Substitutions in a nanobody against a Caldilineaceae carrier domain

Target, a carrier domain-containing protein from a Caldilineaceae bacterium: MATKDEISQVVLTTLAEKLDEWTIDHGELTLQTRLINELGLSSIDVVHVLMSINMQLNERLQYGNFMVTEQHKDDVPVEAIVDYIVTSLNEGEDAFLAA

Starting nanobody (VHH): QVQLVESGGGSVQAGGSLRLSCAASGVTGILVEEGWFRQAPGKQREFVAAIIVSDGSTYYADSVKGRFTITRDNAKNTMYLQMDSLKPEDTAVYYCNADILEGHLNLKGYWGQGTQVTVSS

Predicted complex (target, then binder):
Amino acid sequence: MATKDEISQVVLTTLAEKLDEWTIDHGELTLQTRLINELGLSSIDVVHVLMSINMQLNERLQYGNFMVTEQHKDDVPVEAIVDYIVTSLNEGEDAFLAA
Amino acid sequence: QVQLVESGGGSVQAGGSLRLSCAASGVTGILVEEGWFRQAPGKQREFVAAIIVSDGSTYYADSVKGRFTITRDNAKNTMYLQMDSLKPEDTAVYYCNADILEGHLNLKGYWGQGTQVTVSS
């Protein structure tokens, strides 16, 4: 059973690693941090963060329905990533595989 | 339109090897990640292996680590799964999968039709 605390730690750690790799200065990263409007990440940057999380978790989440939802909100808060991953790992992502 | 075509499936005895191929065509967005899933009768589709296109990083389900190797030929837009030391529990339909970024936050997943792998004891 995946927990919010465990997934939060993985997501925040992975995001910090990618920002350091990309030489992007940042303050303290929290669940409220917004990837696009605060960190200046592009769509492809967001995707690479999500794929790195997949690799860290050893899980091939596809994020299609998540991305459409965040597209309408025009940003991606860390907590939204965490909540999506927790739900997907505990309940399955099957409803999102065919479109 | 995007098409993923698997090949290389078949029947082999336990301990044998097979190599699957997945050729991608019609890609107009950014192909960001590819992978293999499998589904045995009466079971849920499960992750097998993935490769991140930009840097070639790979990761594997625990059940196949050390036996399966995913690679990619970027020039041919073709992904491979080398399957060694096959076991009867590897019997499944194997699906290739690709994630393609086709616009602002528009990440789309594509699937092949599947290829049958049967491993006899």

The site is largely helical, with hydrophobic target residues I36, I44, V47, M51, M55 and M67 beside a loop bearing R60, Q62 and Y63. Numbering is sequential along each chain rather than by an antibody scheme. All structures here, and all gains, losses and ties, are computed estimates rather than measurements. Each step modifies the best design so far and is compared with it.

Step 1. Problem: Binder Y59, in CDR2, lies against target N54, M55 and N58. What does Y59F do? Solution: It is predicted to be deleterious. F59 keeps only M55, suggesting that the hydroxyl helps seat the ring beside the polar asparagines.

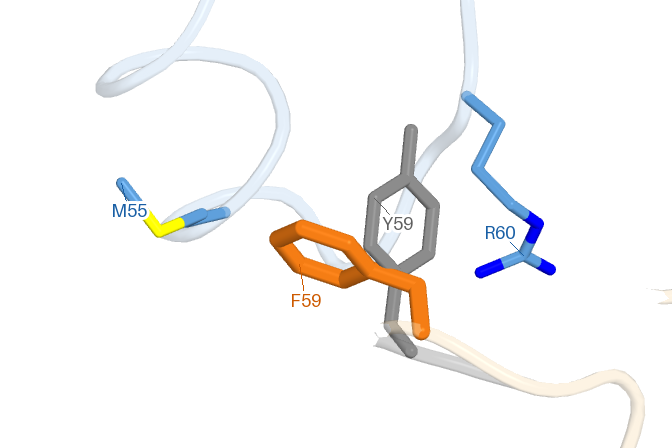
Y59F near target M55 and R60, with the old binder laid onto the new pose (old side chain gray, new orange, target residues blue). The close-ups each come from a single predicted structure, whose polar contacts are dashed; a bond that most other predictions lack is treated as absent in the text.

Step 2. Problem: Binder L107, in CDR3, rests on target V47, Y63 and M67. How does L107N fare? Solution: By the model, the variant is less likely to bind. N107 loses Y63, and its polar amide probably suits this greasy patch poorly.

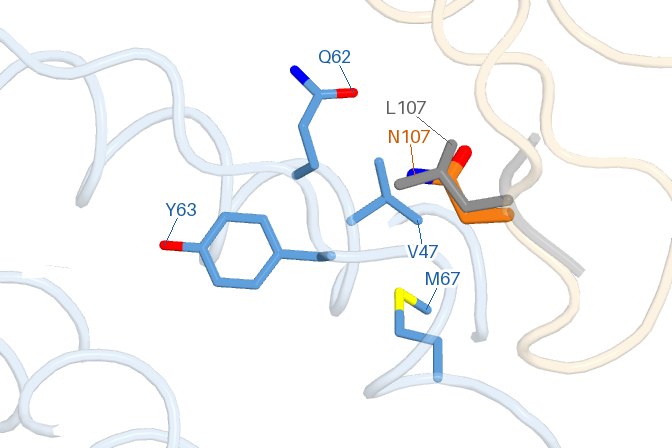
L107N with target V47, Q62, Y63 and M67.

Step 3. Problem: Binder D99, in CDR3, forms a salt bridge with target R60, while L105 touches I36, S43, M67 and Q71 and hydrogen-bonds to S43 through its backbone. What follows from combining Y59W, D99L, L105F and L107W? Solution: The set is computed to be unfavorable. W59 hydrogen-bonds to the target backbone at E59, and W107 at Q62 and Y63. However, L99 trades the salt bridge for contact with M51, F105 swaps Q71 for V46, and binder S57 leaves M55. No single substitution can be blamed.

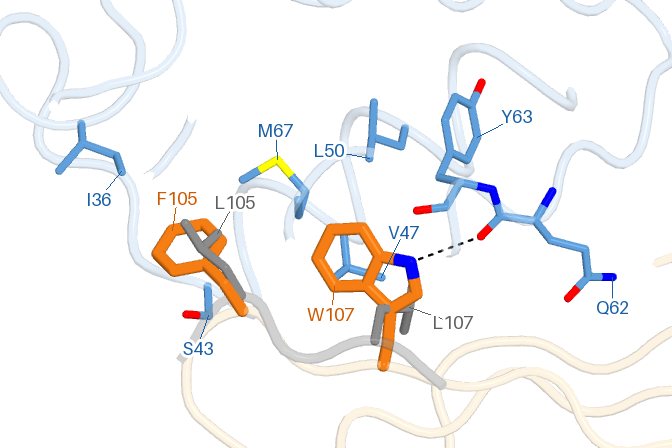
L105F and L107W with target I36, S43, V47, L50, Q62, Y63 and M67.

Step 4. Problem: Binder L107 covers target V47, Y63 and M67. What happens with the aromatic substitution L107Y? Solution: The prediction is deleterious. Y107 touches the same residues, so the contacts do not explain the loss; a flat ring may fit less well than leucine.

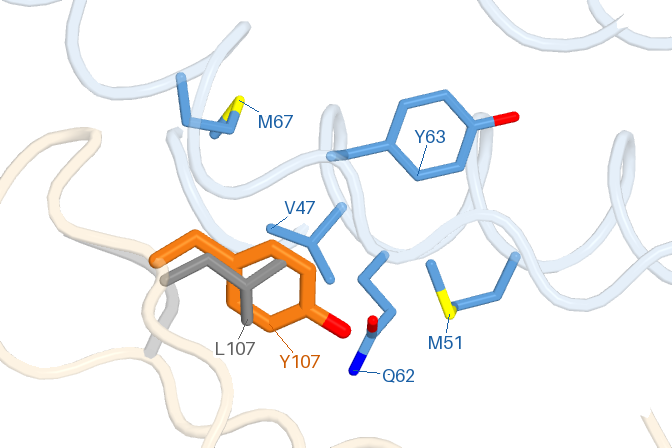
L107Y with target V47, M51, Q62, Y63 and M67.

Step 5. Problem: Binder E33, in CDR1, touches target M51 and salt-bridges R60. In CDR3, N97 hydrogen-bonds to R60 and Q62, L105 sits between I36 and M67, and N106 grazes Q71. How do E33L, N97Q, L105Q and N106F fare together? Solution: This variant is far less likely to bind, by the model. It has no reliable placement on the target. Removing a charge and a hydrophobic side chain could each matter, but this step cannot separate the causes.

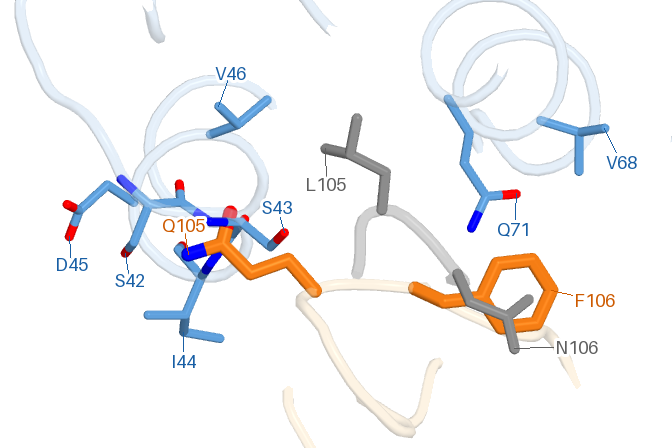
L105Q and N106F, laid onto the earlier design's pose, near target S43, V46, V68 and Q71.

Step 6. Problem: Binder H104, in CDR3, hydrogen-bonds to target S43 and D74. What is the effect of H104R? Solution: It is computed to be unfavorable. R104 loses the S43 bond and reaches the backbone of D74 without forming a salt bridge. A long, flexible side chain may settle here less well than a ring.

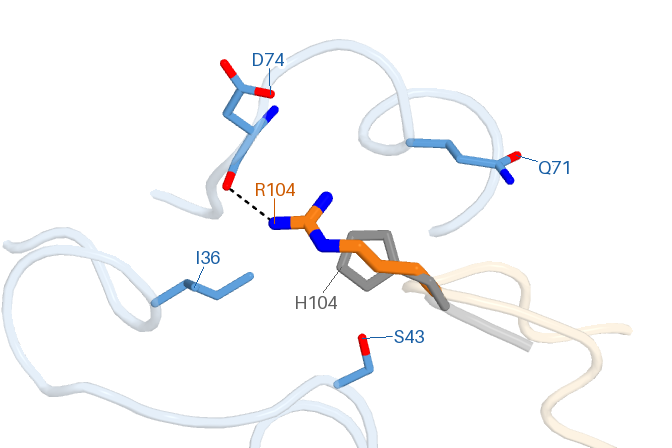
H104R with target I36, S43, Q71 and D74.

Step 7. Problem: Binder V32, in CDR1, touches target V47 and M51. How does V32F compare? Solution: The model makes binding less likely. F32 keeps V47 and reaches I44 and H48 but loses M51, perhaps because a rigid ring cannot follow the helix surface.

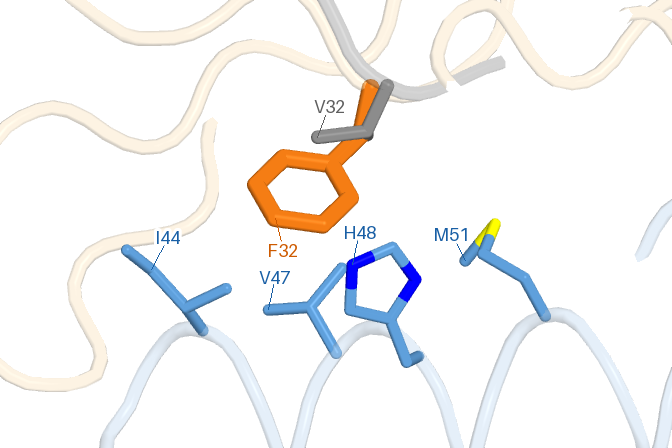
V32F with target I44, V47, H48 and M51.

Step 8. Problem: Binder E33 meets target M51 and pairs with R60. What does E33L do alone? Solution: It is predicted to be strongly deleterious. No dependable pose emerges, suggesting that the salt bridge anchors the complex. This substitution could by itself account for step 5.

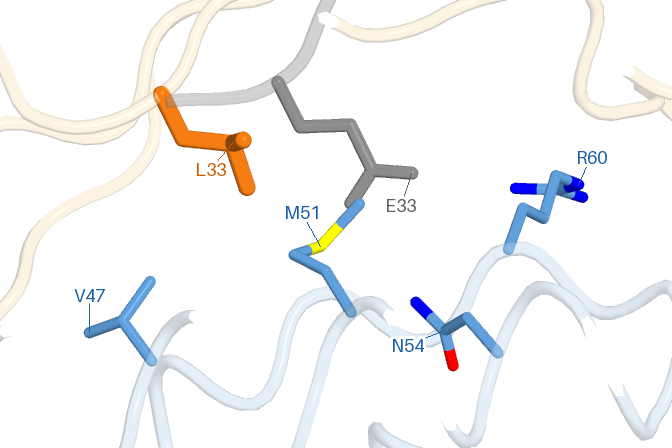
E33L with target V47, M51, N54 and R60.

Step 9. Problem: Binder L105 nestles among target I36, S43, M67 and Q71. What comes of swapping in its isomer, L105I? Solution: The computed effect is highly unfavorable. I105 touches only Q71 and H72, and the hydrogen bonds from binder positions 104 and 105 to S43 disappear. Branching next to the backbone probably keeps the side chain out of leucine's niche.

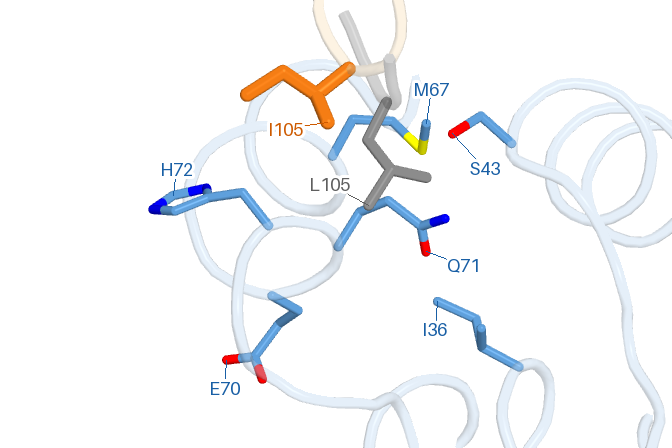
L105I with target I36, S43, M67, Q71 and H72.

Step 10. Problem: Binder L107 lies on target V47, Y63 and M67. How does L107D fare? Solution: Binding becomes far less likely, by the model. The variant cannot be placed with confidence, plausibly because burying a charge against hydrophobic residues costs even more than burying the amide of step 2.

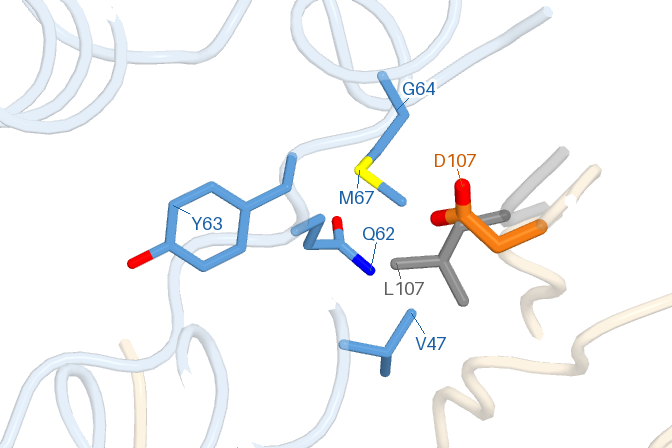
L107D, laid onto the earlier design's pose, near target V47, Y63 and M67.

Step 11. Problem: Binder L105 contacts target I36, S43, M67 and Q71. What does L105H do? Solution: A deleterious effect is predicted. H105 hydrogen-bonds to S43 but gives up leucine's packing; binder L101 leaves S43, and H104 now bonds to it through the backbone instead. Polar contact apparently cannot replace a snug hydrophobic fit.

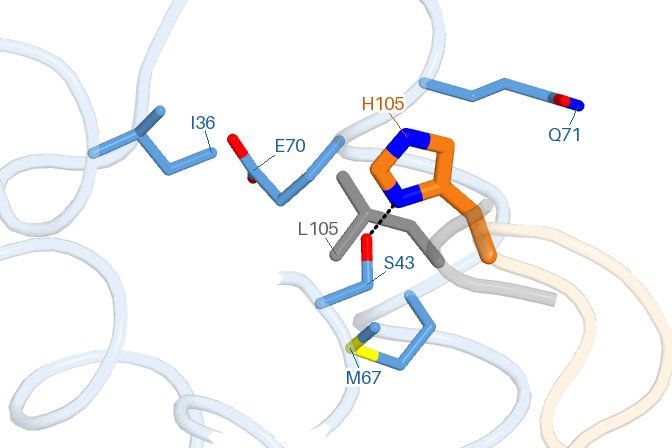
L105H with target I36, S43, M67 and Q71.

Step 12. Problem: Binder G109, in CDR3, only brushes target Q62. What is the effect of G109D? Solution: It is predicted to be beneficial, and this becomes the best design so far. D109 also just skims Q62, so the contacts leave the gain unexplained. Replacing glycine might stiffen the loop.

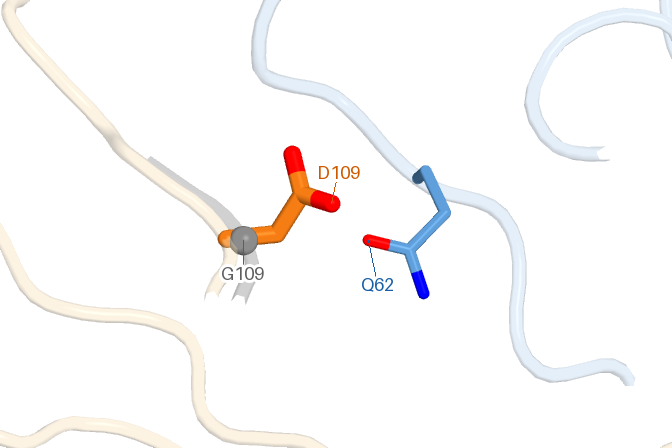
G109D with target Q62.

Step 13. Problem: Binder Y59 now touches target N54 and M55, and L107 covers V47, Y63 and M67, while E34 (CDR1) and N106 graze R60 and Q71, respectively. What follows from E34G, Y59L, N106R and L107V together? Solution: They are computed to be strongly unfavorable. The nanobody shifts, leaving G34, L59 and R106 with glancing contacts around I44 to H48 and V107 with no lasting partner. H104 loses a backbone hydrogen bond to Q71. The individual contributions are unresolved.

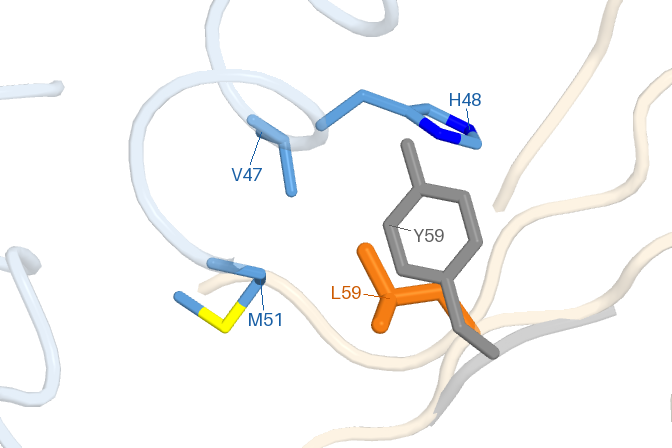
Y59L near target V47, H48 and M51, with the old binder laid onto the new pose.

Step 14. Problem: In the design carrying G109D, binder V32 touches target I44 and V47. How does V32M fare? Solution: The variant is more likely to bind, by the model, and is carried forward. M32 adds H48 and M51, and binder I30 gains I44. Flexible methionine seems to follow the helix in a way that phenylalanine does not.

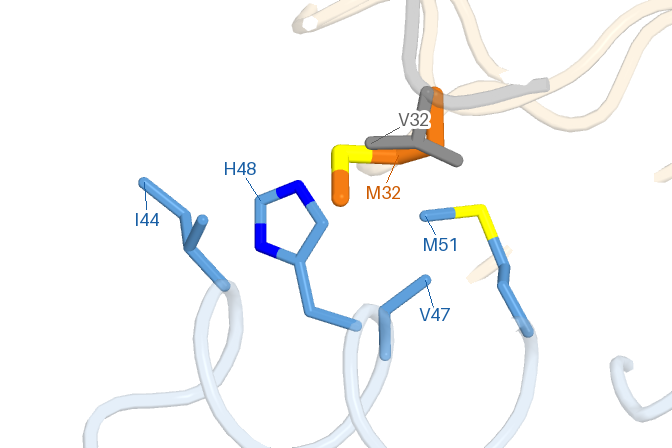
V32M with target I44, V47, H48 and M51.

Step 15. Problem: Binder N97 hydrogen-bonds to target R60 and Q62. What does N97D change? Solution: It is predicted to be roughly neutral and is not kept. D97 retains the Q62 bond and forms a salt bridge with R60. Since binder E33 and D99 already pair with that arginine, another acid may add little.

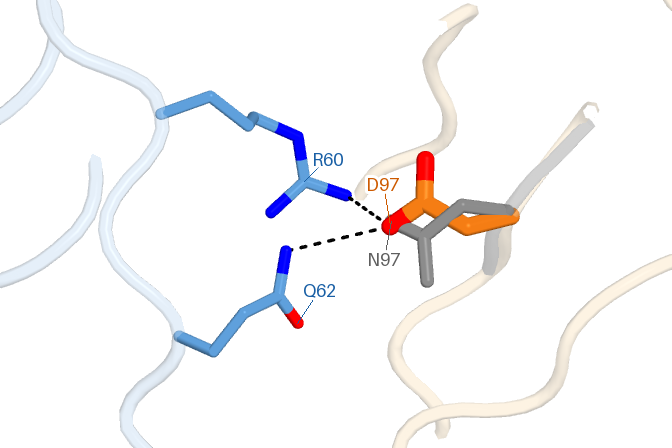
N97D with target R60 and Q62.

Step 16. Problem: Binder S54, in CDR2, hydrogen-bonds to target H48, N97 to R60 and Q62, and H104 to S43, D74 and Q71, while D99 salt-bridges R60. How do S54D, N97D, D99W and H104F fare together? Solution: The combination is computed to be favorable and is kept. D54 bonds to and lies against H48, and D97 pairs with R60. W99 spreads over M51, R60, Q62 and Y63 and hydrogen-bonds to Q62. F104 rests on I36 and D74, keeping the backbone bond to Q71. Binder A50 gains R60 and L105 gains V46, while L101 loses V47, L107 loses Y63 and D109 stops packing against Q62. D97 may take over the charge pairing while tryptophan adds buried surface, but no substitution can be credited alone.

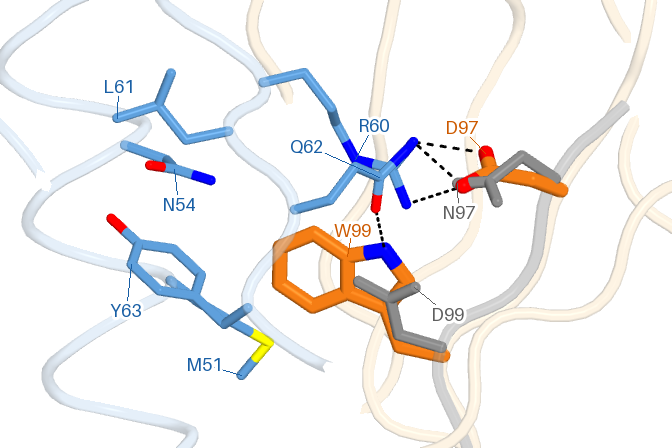
D99W and N97D with target M51, R60, Q62 and Y63.

The best design overall carries V32M, S54D, N97D, D99W, H104F and G109D. By the model, it is far more likely to bind than the starting nanobody, and its interface is predicted with confidence.

Final nanobody: QVQLVESGGGSVQAGGSLRLSCAASGVTGILMEEGWFRQAPGKQREFVAAIIVDDGSTYYADSVKGRFTITRDNAKNTMYLQMDSLKPEDTAVYYCDAWILEGFLNLKDYWGQGTQVTVSS

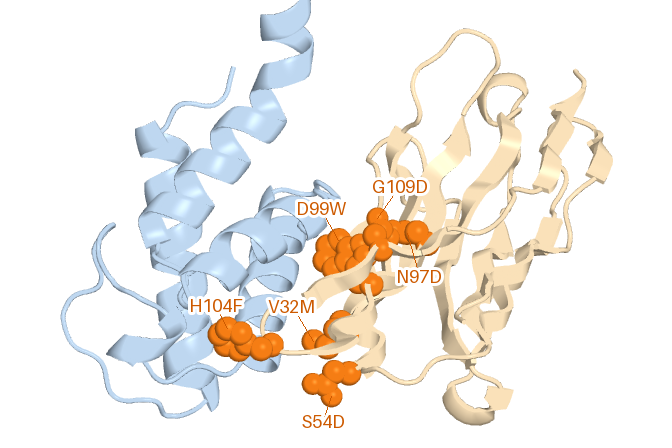
The final complex, target pale blue and binder pale orange, with side chains that differ from the start as orange spheres.

The predictions favor a binder that meets target R60 with acid and covers the neighboring helices with well-fitted hydrophobic side chains. Binder E33 supplies the charge, with F37 and F47 lying against the same arginine. Leucine suits position 105, among target I36, V46 and M67, and position 107, over V47 and M67. Methionine is preferred at 32, along V47, H48 and M51, tyrosine at 59, beside N54 and M55, and aspartate at 109, near Q62. D54, D97, W99 and F104 are favored only as a group.

The predictions argue against replacing the acid at 33 with leucine, putting polar or charged side chains at 107, or using isoleucine or histidine at 105. Arginine at 104, phenylalanine at 32 or 59, and tyrosine at 107 are also disfavored: on this surface, shape appears to matter as much as hydrophobicity.